Designing a minibinder against a polyphosphate kinase-2-related protein

The target is a polyphosphate kinase-2-related domain-containing protein from Actinomycetota, and the sequence used here may be just one domain of it.

Target sequence: MFTPSSPPVARSASSIASHYEDVVAVRMLGLAPKEVWSRRRAHIVAFERMLVDEGMTLVKVFLNVSKDEQRERLQTRVDDPEKRWKFRHDDLKVRERFDEYLDAYDEVIAETSTHHAPWYVVPADRNWVKAAAVATLLVEALERIDPKLPDSEPGIEGLRVE

The site includes the edge of a target strand, from Met56 to Leu63, and a neighbouring helix running from Asn127 to Ile145. The binder has 72 residues and meets this site with two helices and two strands.

Starting binder: DDDDDDDDDIDDRIVKRAFQLVADILRRLNPSSGDDDDEYLEYIFDFDDDDDDDKEYTFFHNGGHNLTLIVI

Co-folded model of the target and the binder:
């Protein structure tokens, strides 16, 4: 019996998710002036438009975990020997700036949510709420891309070729 | 296992139903890709995993259309 070893291709440097990580990190770590990282958000929108025009259906989900729930999850990593390997001291630095990170994501979401690539903010403190919301979004998206077969020409059904 | 055991059972049942609902639709749309899609759904709906890493999943469908889910 195998636990899935890693997410499939989720972290390539050219992926959509990595571009969002980079924009937020550059802002939060002060690695570039505001004009640089704010321009990157427009570049992401254009990149997503290109992918959607090529046939991608794109659903973007921000998992909105409360500050209190984040604390409980971090404390569980520290307390549970089987989960302790997930804990990094940098997690405390991110938590110290929770509101700043949330502001950065709010701005990214507002600027990059478009009709062709919408963002959905999903409450994620409770796993069943997250599951129901994500499943609903996936079902709705899959139903939009389910092509119908073209109607056959009239008179073909049952036709005998002689 | 915790103070609200009945609530945990209900939560698990909802999560499993959400998984199965999406899995059934994916199999209908592309029966030949079932193993790969199930693997993605196991990552997406792994509810014992509190991984904070951003994730990107692509589901392939007939007709050349695909669905990409970004989770941040």
């Amino acid at each position: 019996m195998f636990t899935p070893s890693s997410p499939p291709v989720a972290r390539s440097a050219s992926s959509i998710a990595s571009h969002y990580e980079d924009v937020v990190a550059v802002r939060m770590l002060g690695l570039a002036p505001k004009e640089v990282w704010s321009r990157r958000r427009a570049h992401i929108v254009a990149f997503e438009r290109m992918l959607v025009d090529e046939g991608m259906t794109l659903v973007k989900v921000f998992l909105n975990v409360s500050k209190d729930e984040q604390r409980e999850r971090l404390q569980t990593r520290v307390d549970d020997p089987e989960k302790r390997w997930k804990f990094r001291h940098d997690d405390l630095k991110v938590r110290e700036r929770f509101d700043e990170y949330l502001d950065a994501y709010d701005e990214v979401i507002a600027e990059t949510s478009t009709h062709h690539a919408p963002w959905y903010v999903v409450p994620a403190d409770r796993n069943w709420v997250k599951a129901a919301a994500v499943a609903t979004l996936l079902v709705e998206a899959l139903e939009r891309i389910d092509p119908k077969l073209p109607d056959s020409e009239p008179g073909i059904e049952g036709l005998r070729v002689e | 296992d915790d103070d609200d055991d009945d609530d945990d059972d209900i939560d698990d049942r909802i999560v499993k139903r959400a998984f199965q609902l999406v899995a059934d639709i994916l199999r209908r749309l592309n029966p030949s890709s079932g193993d790969d899609d199930d693997e993605y759904l196991e990552y997406i709906f792994d509810f014992d995993d509190d991984d904070d890493d951003d994730k990107e999943y692509t589901f392939f469908h007939n007709g050349g259309h695909n669905l990409t889910l970004i989770v941040i």

None of these binders has been made or tested, and all structures and binding effects are computed. Each variant is compared with the template, the best design up to that point. Residues belong to the binder unless marked as the target's.

1. What does Asp50Glu + Asp52Glu do in the loop after the second helix? Result: Predicted binding is essentially unchanged, and the template stays. Asp50 forms salt bridges with target Arg77 and Lys86, and Asp52 with target Arg77. The longer glutamates lose these, although Glu50 keeps a backbone hydrogen bond to target Arg77. These ion pairs seem to contribute little.

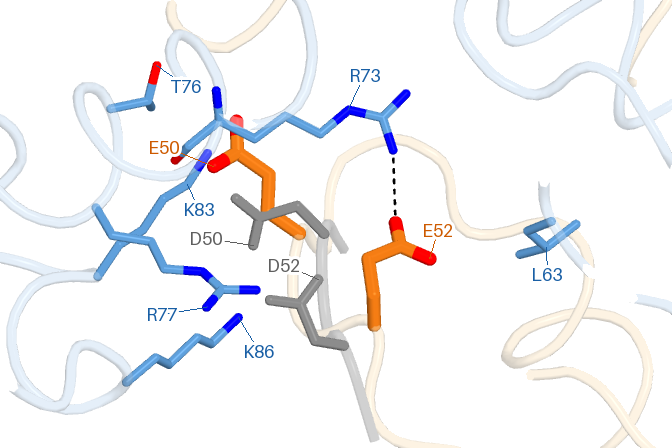
Asp50Glu + Asp52Glu near target Arg73, Arg77 and Lys86, with old side chains in gray, new ones in orange and target residues in blue. Each close-up shows one of several predicted models, with close polar atoms joined by dashes; the text follows the consensus of the predictions, so the two can differ.

2. How does Asp11Glu + Val15Ser + Tyr40Phe, spanning both helices, compare? Result: The predicted effect is neutral, so the edits are not kept. Glu11 still hydrogen-bonds to target Trp128 but loses the salt bridge to target Arg126. The small, polar Ser15 only grazes target Trp128 and Ala131, where valine nestled, and Phe40 gives up tyrosine's contact with target Pro8. These losses may be minor, or offset by new contacts from Glu56 and Leu67.

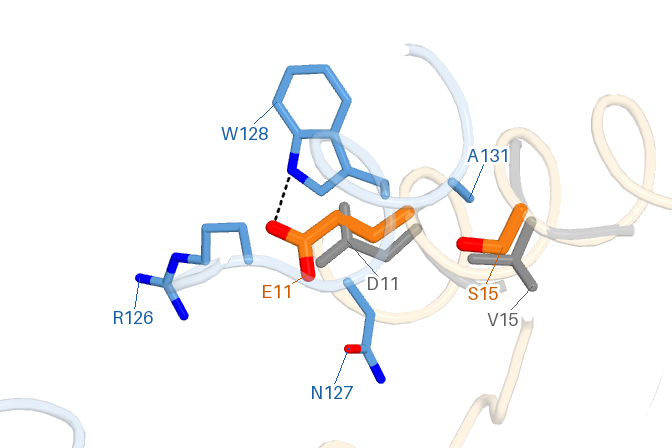
Val15Ser and Asp11Glu beside target Arg126, Trp128 and Ala131.

3. What follows from Glu42Ile + Tyr43His + Lys55Ile + Asn62Tyr, in the second helix and first strand? Result: The predicted effect is strongly negative, and no reliable complex emerges. Of the replaced residues, only Tyr43 has substantial contact, with target Ser6, Pro7 and Pro8. Three surface-type polar residues become greasier, which might disturb the binder's fold, but the contacts do not identify a cause.

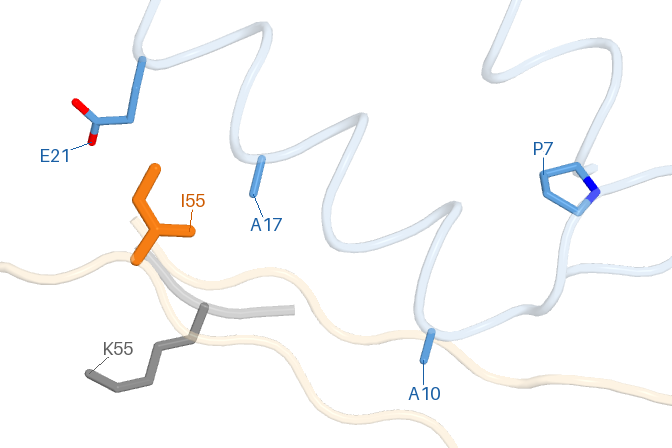
Lys55Ile near target Pro7, Ala17 and Glu21.

4. What happens with Tyr40Phe + Asp49Gln, both in the second helix? Result: Predicted binding is improved, and this becomes the template. Position 49 trades a salt bridge with target Lys86 for a hydrogen bond to target Arg73 and contact with target Asn127, plausibly through glutamine's longer reach. Phe40 again leaves target Pro8. Since Tyr40Phe also appears in the neutral variant 2, Gln49 is the likelier contributor, though it is not tried alone.

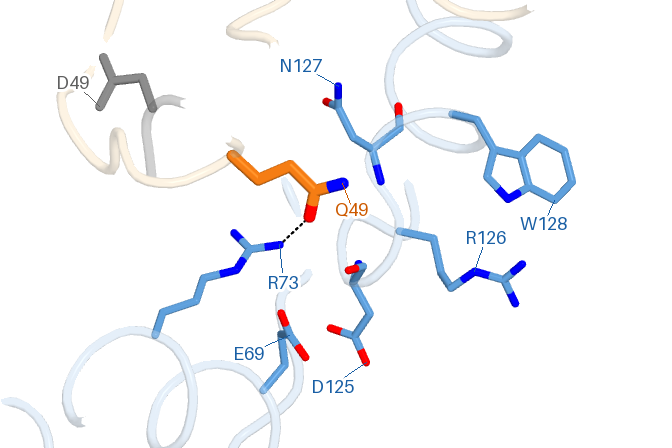
Asp49Gln near target Arg73 and Asn127, with the old binder laid onto the new pose.

5. How does the template respond to Ala18Asn + Leu26Val + Phe40Trp + Asp53Gln? Result: Predicted binding is greatly reduced, and the template stands. In the first helix, Val26 no longer reaches target Leu142, and Asn18 lies against target Ala135 where alanine met target Ala131. A shortened side chain and a polar amide may both suit this nonpolar face poorly. Trp40 finds target Val9, while loop position 53 remains peripheral.

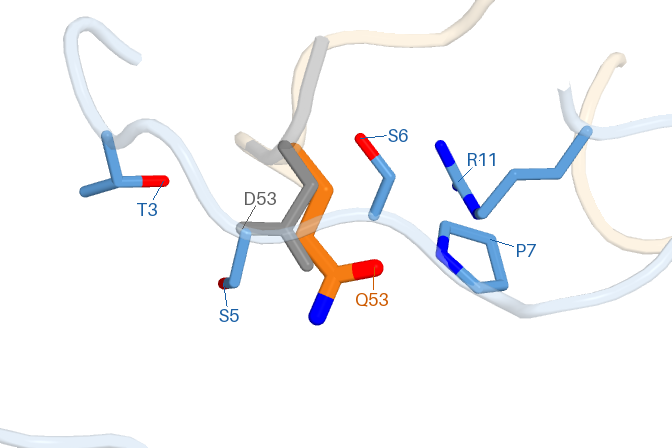
Asp53Gln near target Thr3, Ser5 and Pro7.

6. What is the effect of Ile25Leu + Asp46Tyr + Ile72Leu, one in each helix and one ending the second strand? Result: The predicted effect is positive, and all three edits join the template. Leu25 keeps isoleucine's contacts with target Val139 and Leu142. Leu72 retains target Tyr20, Trp119 and the strand pairing, but loses target Tyr105. Tyr46 gives up a backbone hydrogen bond to target Asn127. As the binder shifts, Asp48 gains a salt bridge with target Arg73 and Asp54 moves away from the like-charged target Glu21. The benefit may lie in this repositioning.

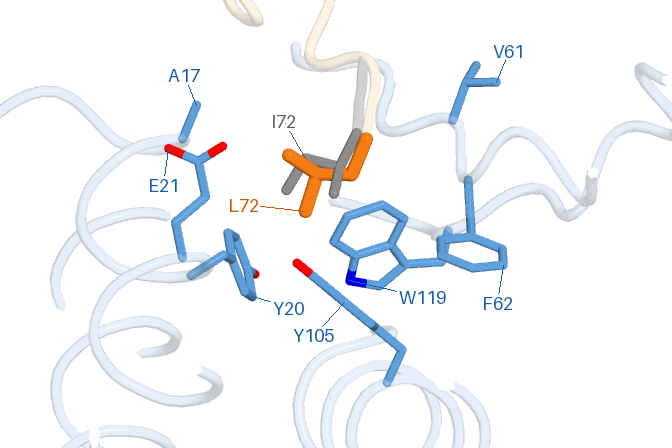
Ile72Leu among target Tyr20, Tyr105 and Trp119.

7. What comes of Gln49Thr + Leu69Tyr, in the second helix and second strand? Result: Predicted binding is sharply reduced, with no dependable placement of the binder. In the template, Gln49 now touches target Leu63 and hydrogen-bonds to target Lys130, while Leu69 sits between target Val59 and Leu138. Threonine may be too short for the first role, and tyrosine too large and polar for the second. The template is retained.

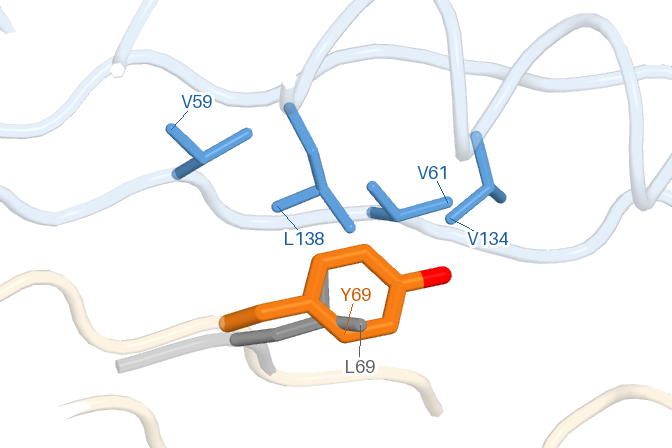
Leu69Tyr among target Val59, Val61 and Leu138.

8. How does Phe60Leu + Asn66Leu + Ile70Arg, across both strands, fare? Result: The predicted effect is strongly negative, and the complex is again uncertain. Phe60 rests on target Ile145, and Asn66 pairs through its backbone with target Thr57. Ile70 pairs with target Val59 and Val61 while touching target Ile16, Ala17, Leu58 and Lys60. Arginine there would bring positive charge into a mostly nonpolar spot beside a lysine, a plausible but unproven reason for this variant's rejection.

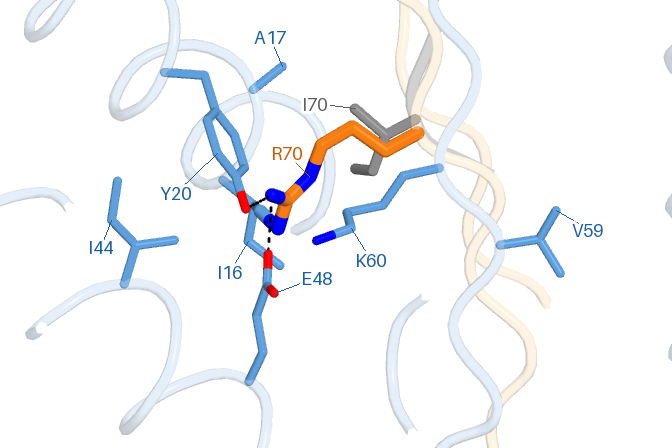
Ile70Arg near target Ile16, Ala17 and Lys60.

9. What does Leu21Val + Leu41Phe, one edit in each helix, change? Result: Predicted binding is much reduced, so neither edit is kept. Val21 still touches target Val139, and Phe41 loses only a faint contact with target Leu138. However, the binder moves, separating Ile14 from target Trp128 and returning Asp54 to the vicinity of target Glu21. Altered packing within the binder may be responsible, since the local changes explain little.

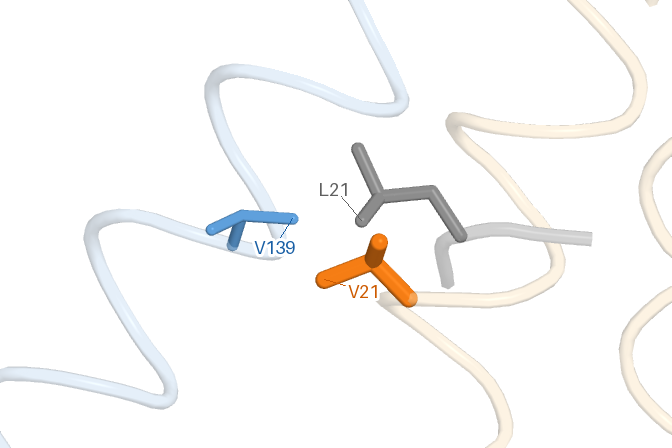
Leu21Val beside target Val139.

10. What about Ile14Phe + Leu25Met + Tyr43Phe + Tyr46His, all in the helices? Result: The predicted effect is large and negative, leaving the template in place. Phe14 adds target Ala132 to its contact with target Trp128, Met25 extends to target Glu143, and Phe43 finds target Leu138. His46 makes no lasting contact. Meanwhile the binder shifts, and the second helix loses backbone hydrogen bonds to target Asn127 and Lys130. Added contacts at edited positions evidently need not improve the whole interface.

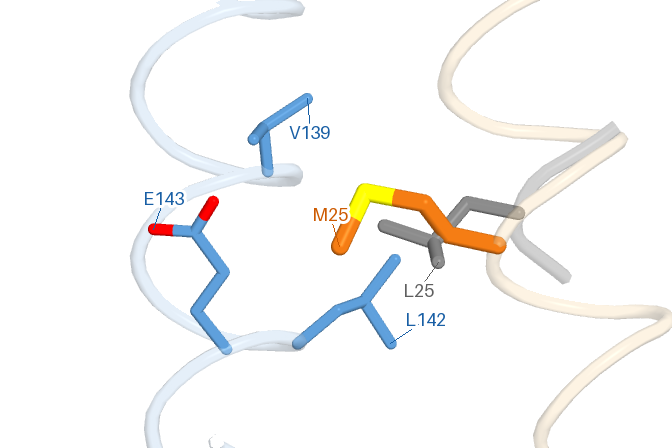
Leu25Met beside target Val139, Leu142 and Glu143.

11. What do Leu25Tyr + Leu26Val + Glu56Asp do in the first helix and first strand? Result: Predicted binding is markedly reduced, and the edits are dropped. Glu56 hydrogen-bonds to target Ser15 and to the backbone of target Ile16 and Ala17, whereas the shorter Asp56 loses those bonds. Val26 again largely loses target Leu142. Tyr25 keeps leucine's partners and adds target Glu143. The binder shifts, and either shortened side chain could be to blame.

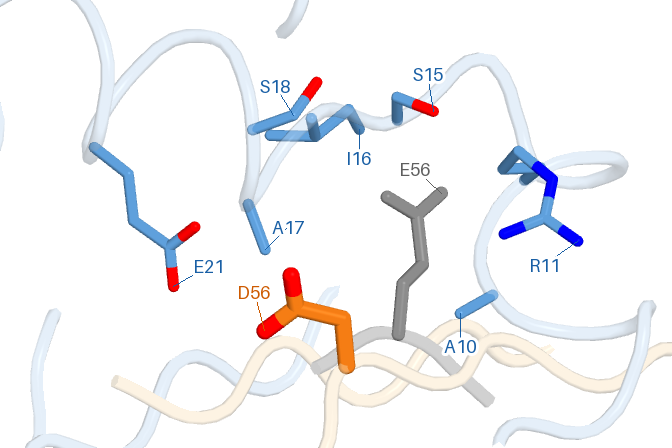
Glu56Asp near target Ser15, Ile16 and Ala17.

12. How does Leu29Ala + Phe45Asn, one in each helix, compare? Result: The predicted effect is strongly negative, and the template is unchanged. Phe45 covers target Ala131, Val134 and Ala135, but Asn45 has no stable target contact. Ala29 touches target Pro147 in place of target Leu142. Both edits strip nonpolar bulk from against the same target helix, which probably explains the binder's displacement.

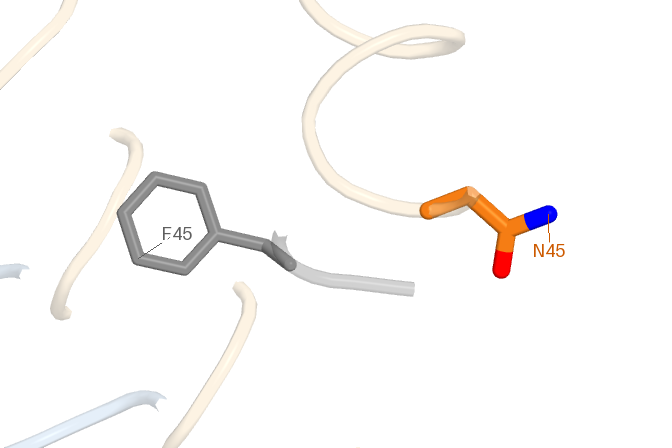
Phe45Asn, with the old binder laid onto the new pose and no target residue near enough to draw.

13. What happens with Leu21Tyr + Glu39Met + Phe47Asn + Glu56Val? Result: Predicted binding is greatly reduced, so the template stays. In the first helix, Tyr21 keeps target Val139 and gains a hydrogen bond to target Glu143. In the second, position 39 remains away from the target, and Asn47 loses a backbone hydrogen bond to target Lys130. Val56 touches target Ala13, but its side chain cannot hydrogen-bond as glutamate's does. These lost bonds may contribute as the binder shifts.

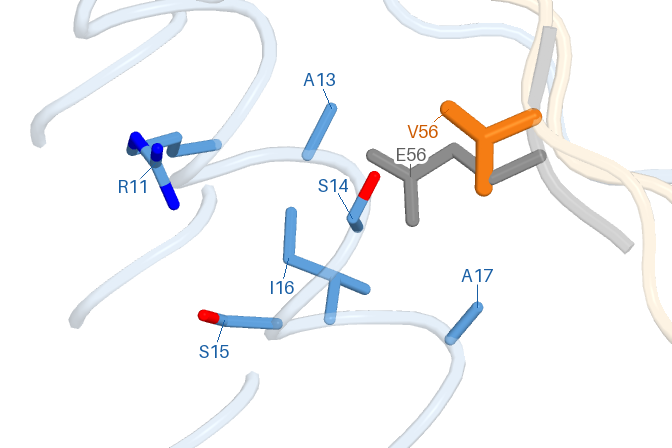
Glu56Val near target Ala13, Ser15 and Ala17.

14. What follows from Val22Ile + Leu67Met + Leu72Tyr, in the first helix and second strand? Result: The predicted effect is strongly negative, with no trustworthy binding position. Val22 fits against target Ala135 and Leu138, Leu67 against target Thr57 and Leu142, and Leu72 against target Tyr20 and Trp119. Each replacement is larger or longer, so crowding is a reasonable guess. None is carried forward.

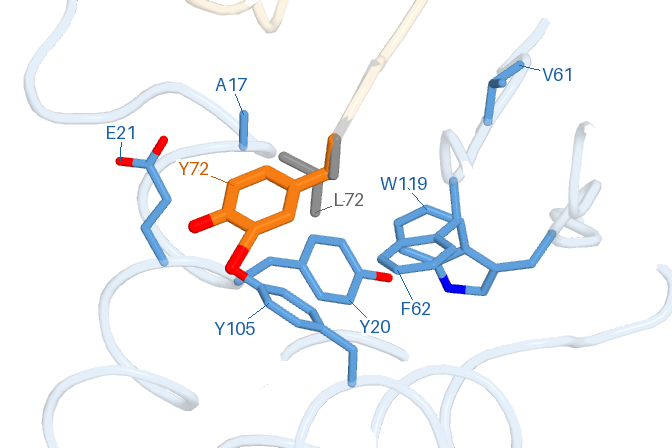
Leu72Tyr among target Tyr20, Tyr105 and Trp119.

15. What do the charge reversals Asp52Lys + Glu56Arg do in the loop and first strand? Result: Predicted binding is severely reduced, and the template holds. Position 52 only brushes the target before and after. Arg56 forms a salt bridge with target Glu21 but abandons the hydrogen bonds to target Ser15, Ile16 and Ala17. Backbone NH groups at the start of a helix favor an acceptor, which arginine's side chain is not. The binder also shifts, breaking the salt bridge between Asp48 and target Arg73.

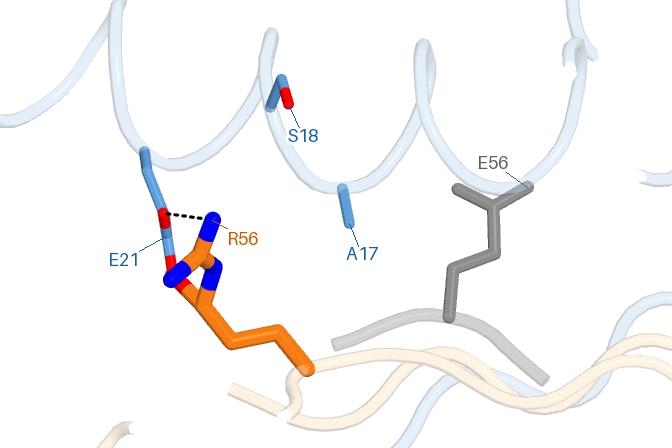
Glu56Arg near target Ala17 and Glu21, with the old binder laid onto the new pose.

16. How does Asp1Asn + Asp54Gly + Glu56Thr + Asn66Ser, at the N-terminus and in both strands, fare? Result: Predicted binding is improved, and this becomes the template. Thr56 touches target Ser14 and keeps a hydrogen bond to the backbone of target Ala17, which Asp56, Val56 and Arg56 all lack. Gly54 removes a negative charge near target Glu21. Ser66 extends the backbone pairing from target Thr57 to target Gly55, while position 1 stays clear of the target. The binder shifts, restoring Asp11's salt bridge with target Arg126 but losing backbone hydrogen bonds from the second helix. No single edit can be credited.

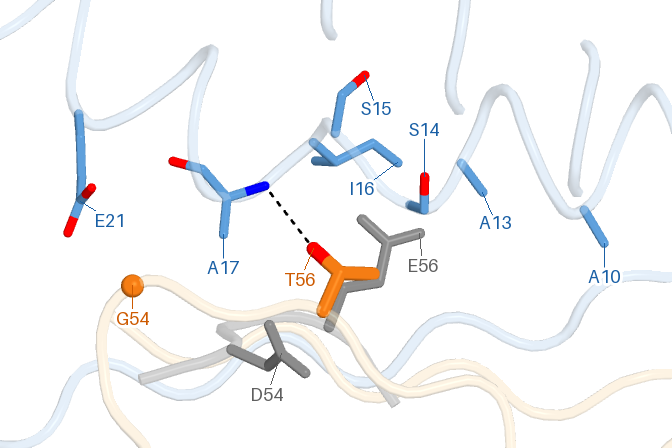
Glu56Thr and Asp54Gly near target Ser14, Ala17 and Glu21.

The best design is variant 16, which also carries the edits of variants 4 and 6. Its predicted binding is greatly improved over the start, and its interface is modelled with confidence.

Final binder: NDDDDDDDDIDDRIVKRAFQLVADLLRRLNPSSGDDDDEFLEYIFYFDQDDDDGKTYTFFHNGGHSLTLIVL

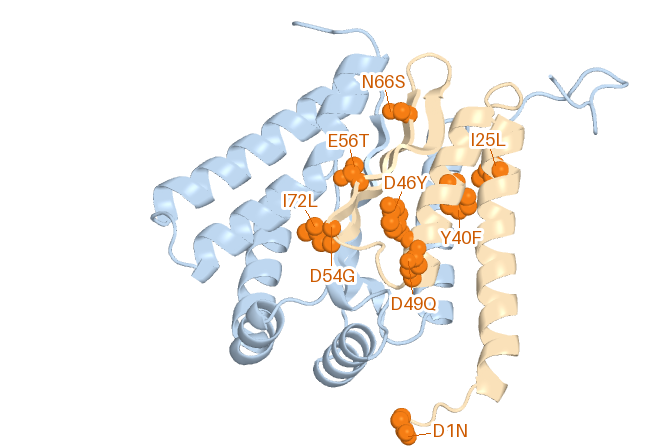
The final complex, with the target in pale blue, the binder in pale orange and side chains that differ from the start as orange spheres.

The predictions favor a binder that extends the target's sheet, with positions 66, 68, 70 and 72 pairing along target Gly55 to Leu63. Medium-sized aliphatic side chains suit 67, 69 and 70, and leucine or isoleucine suits the aromatic pocket around 72. They also favor nonpolar cover for the target helix: Ile14 and Val15 at target Trp128, Phe19 and Phe47 at target Ala131, and Val22, Leu25, Leu26 and Leu29 along target Ala135 to Leu142. Phe59 and Phe60 add cover at target Leu138 and Ile145. Position 56 appears to need a side chain that can hydrogen-bond to the backbone at target Ala17, such as threonine or glutamate.

Although these edits all come in combinations, the predictions argue against bulkier or charged residues in the pairing strand, smaller residues at 26 and 29, and asparagine at 45 or 47. Salt bridges at the rim appear less important than strand pairing and a close nonpolar fit.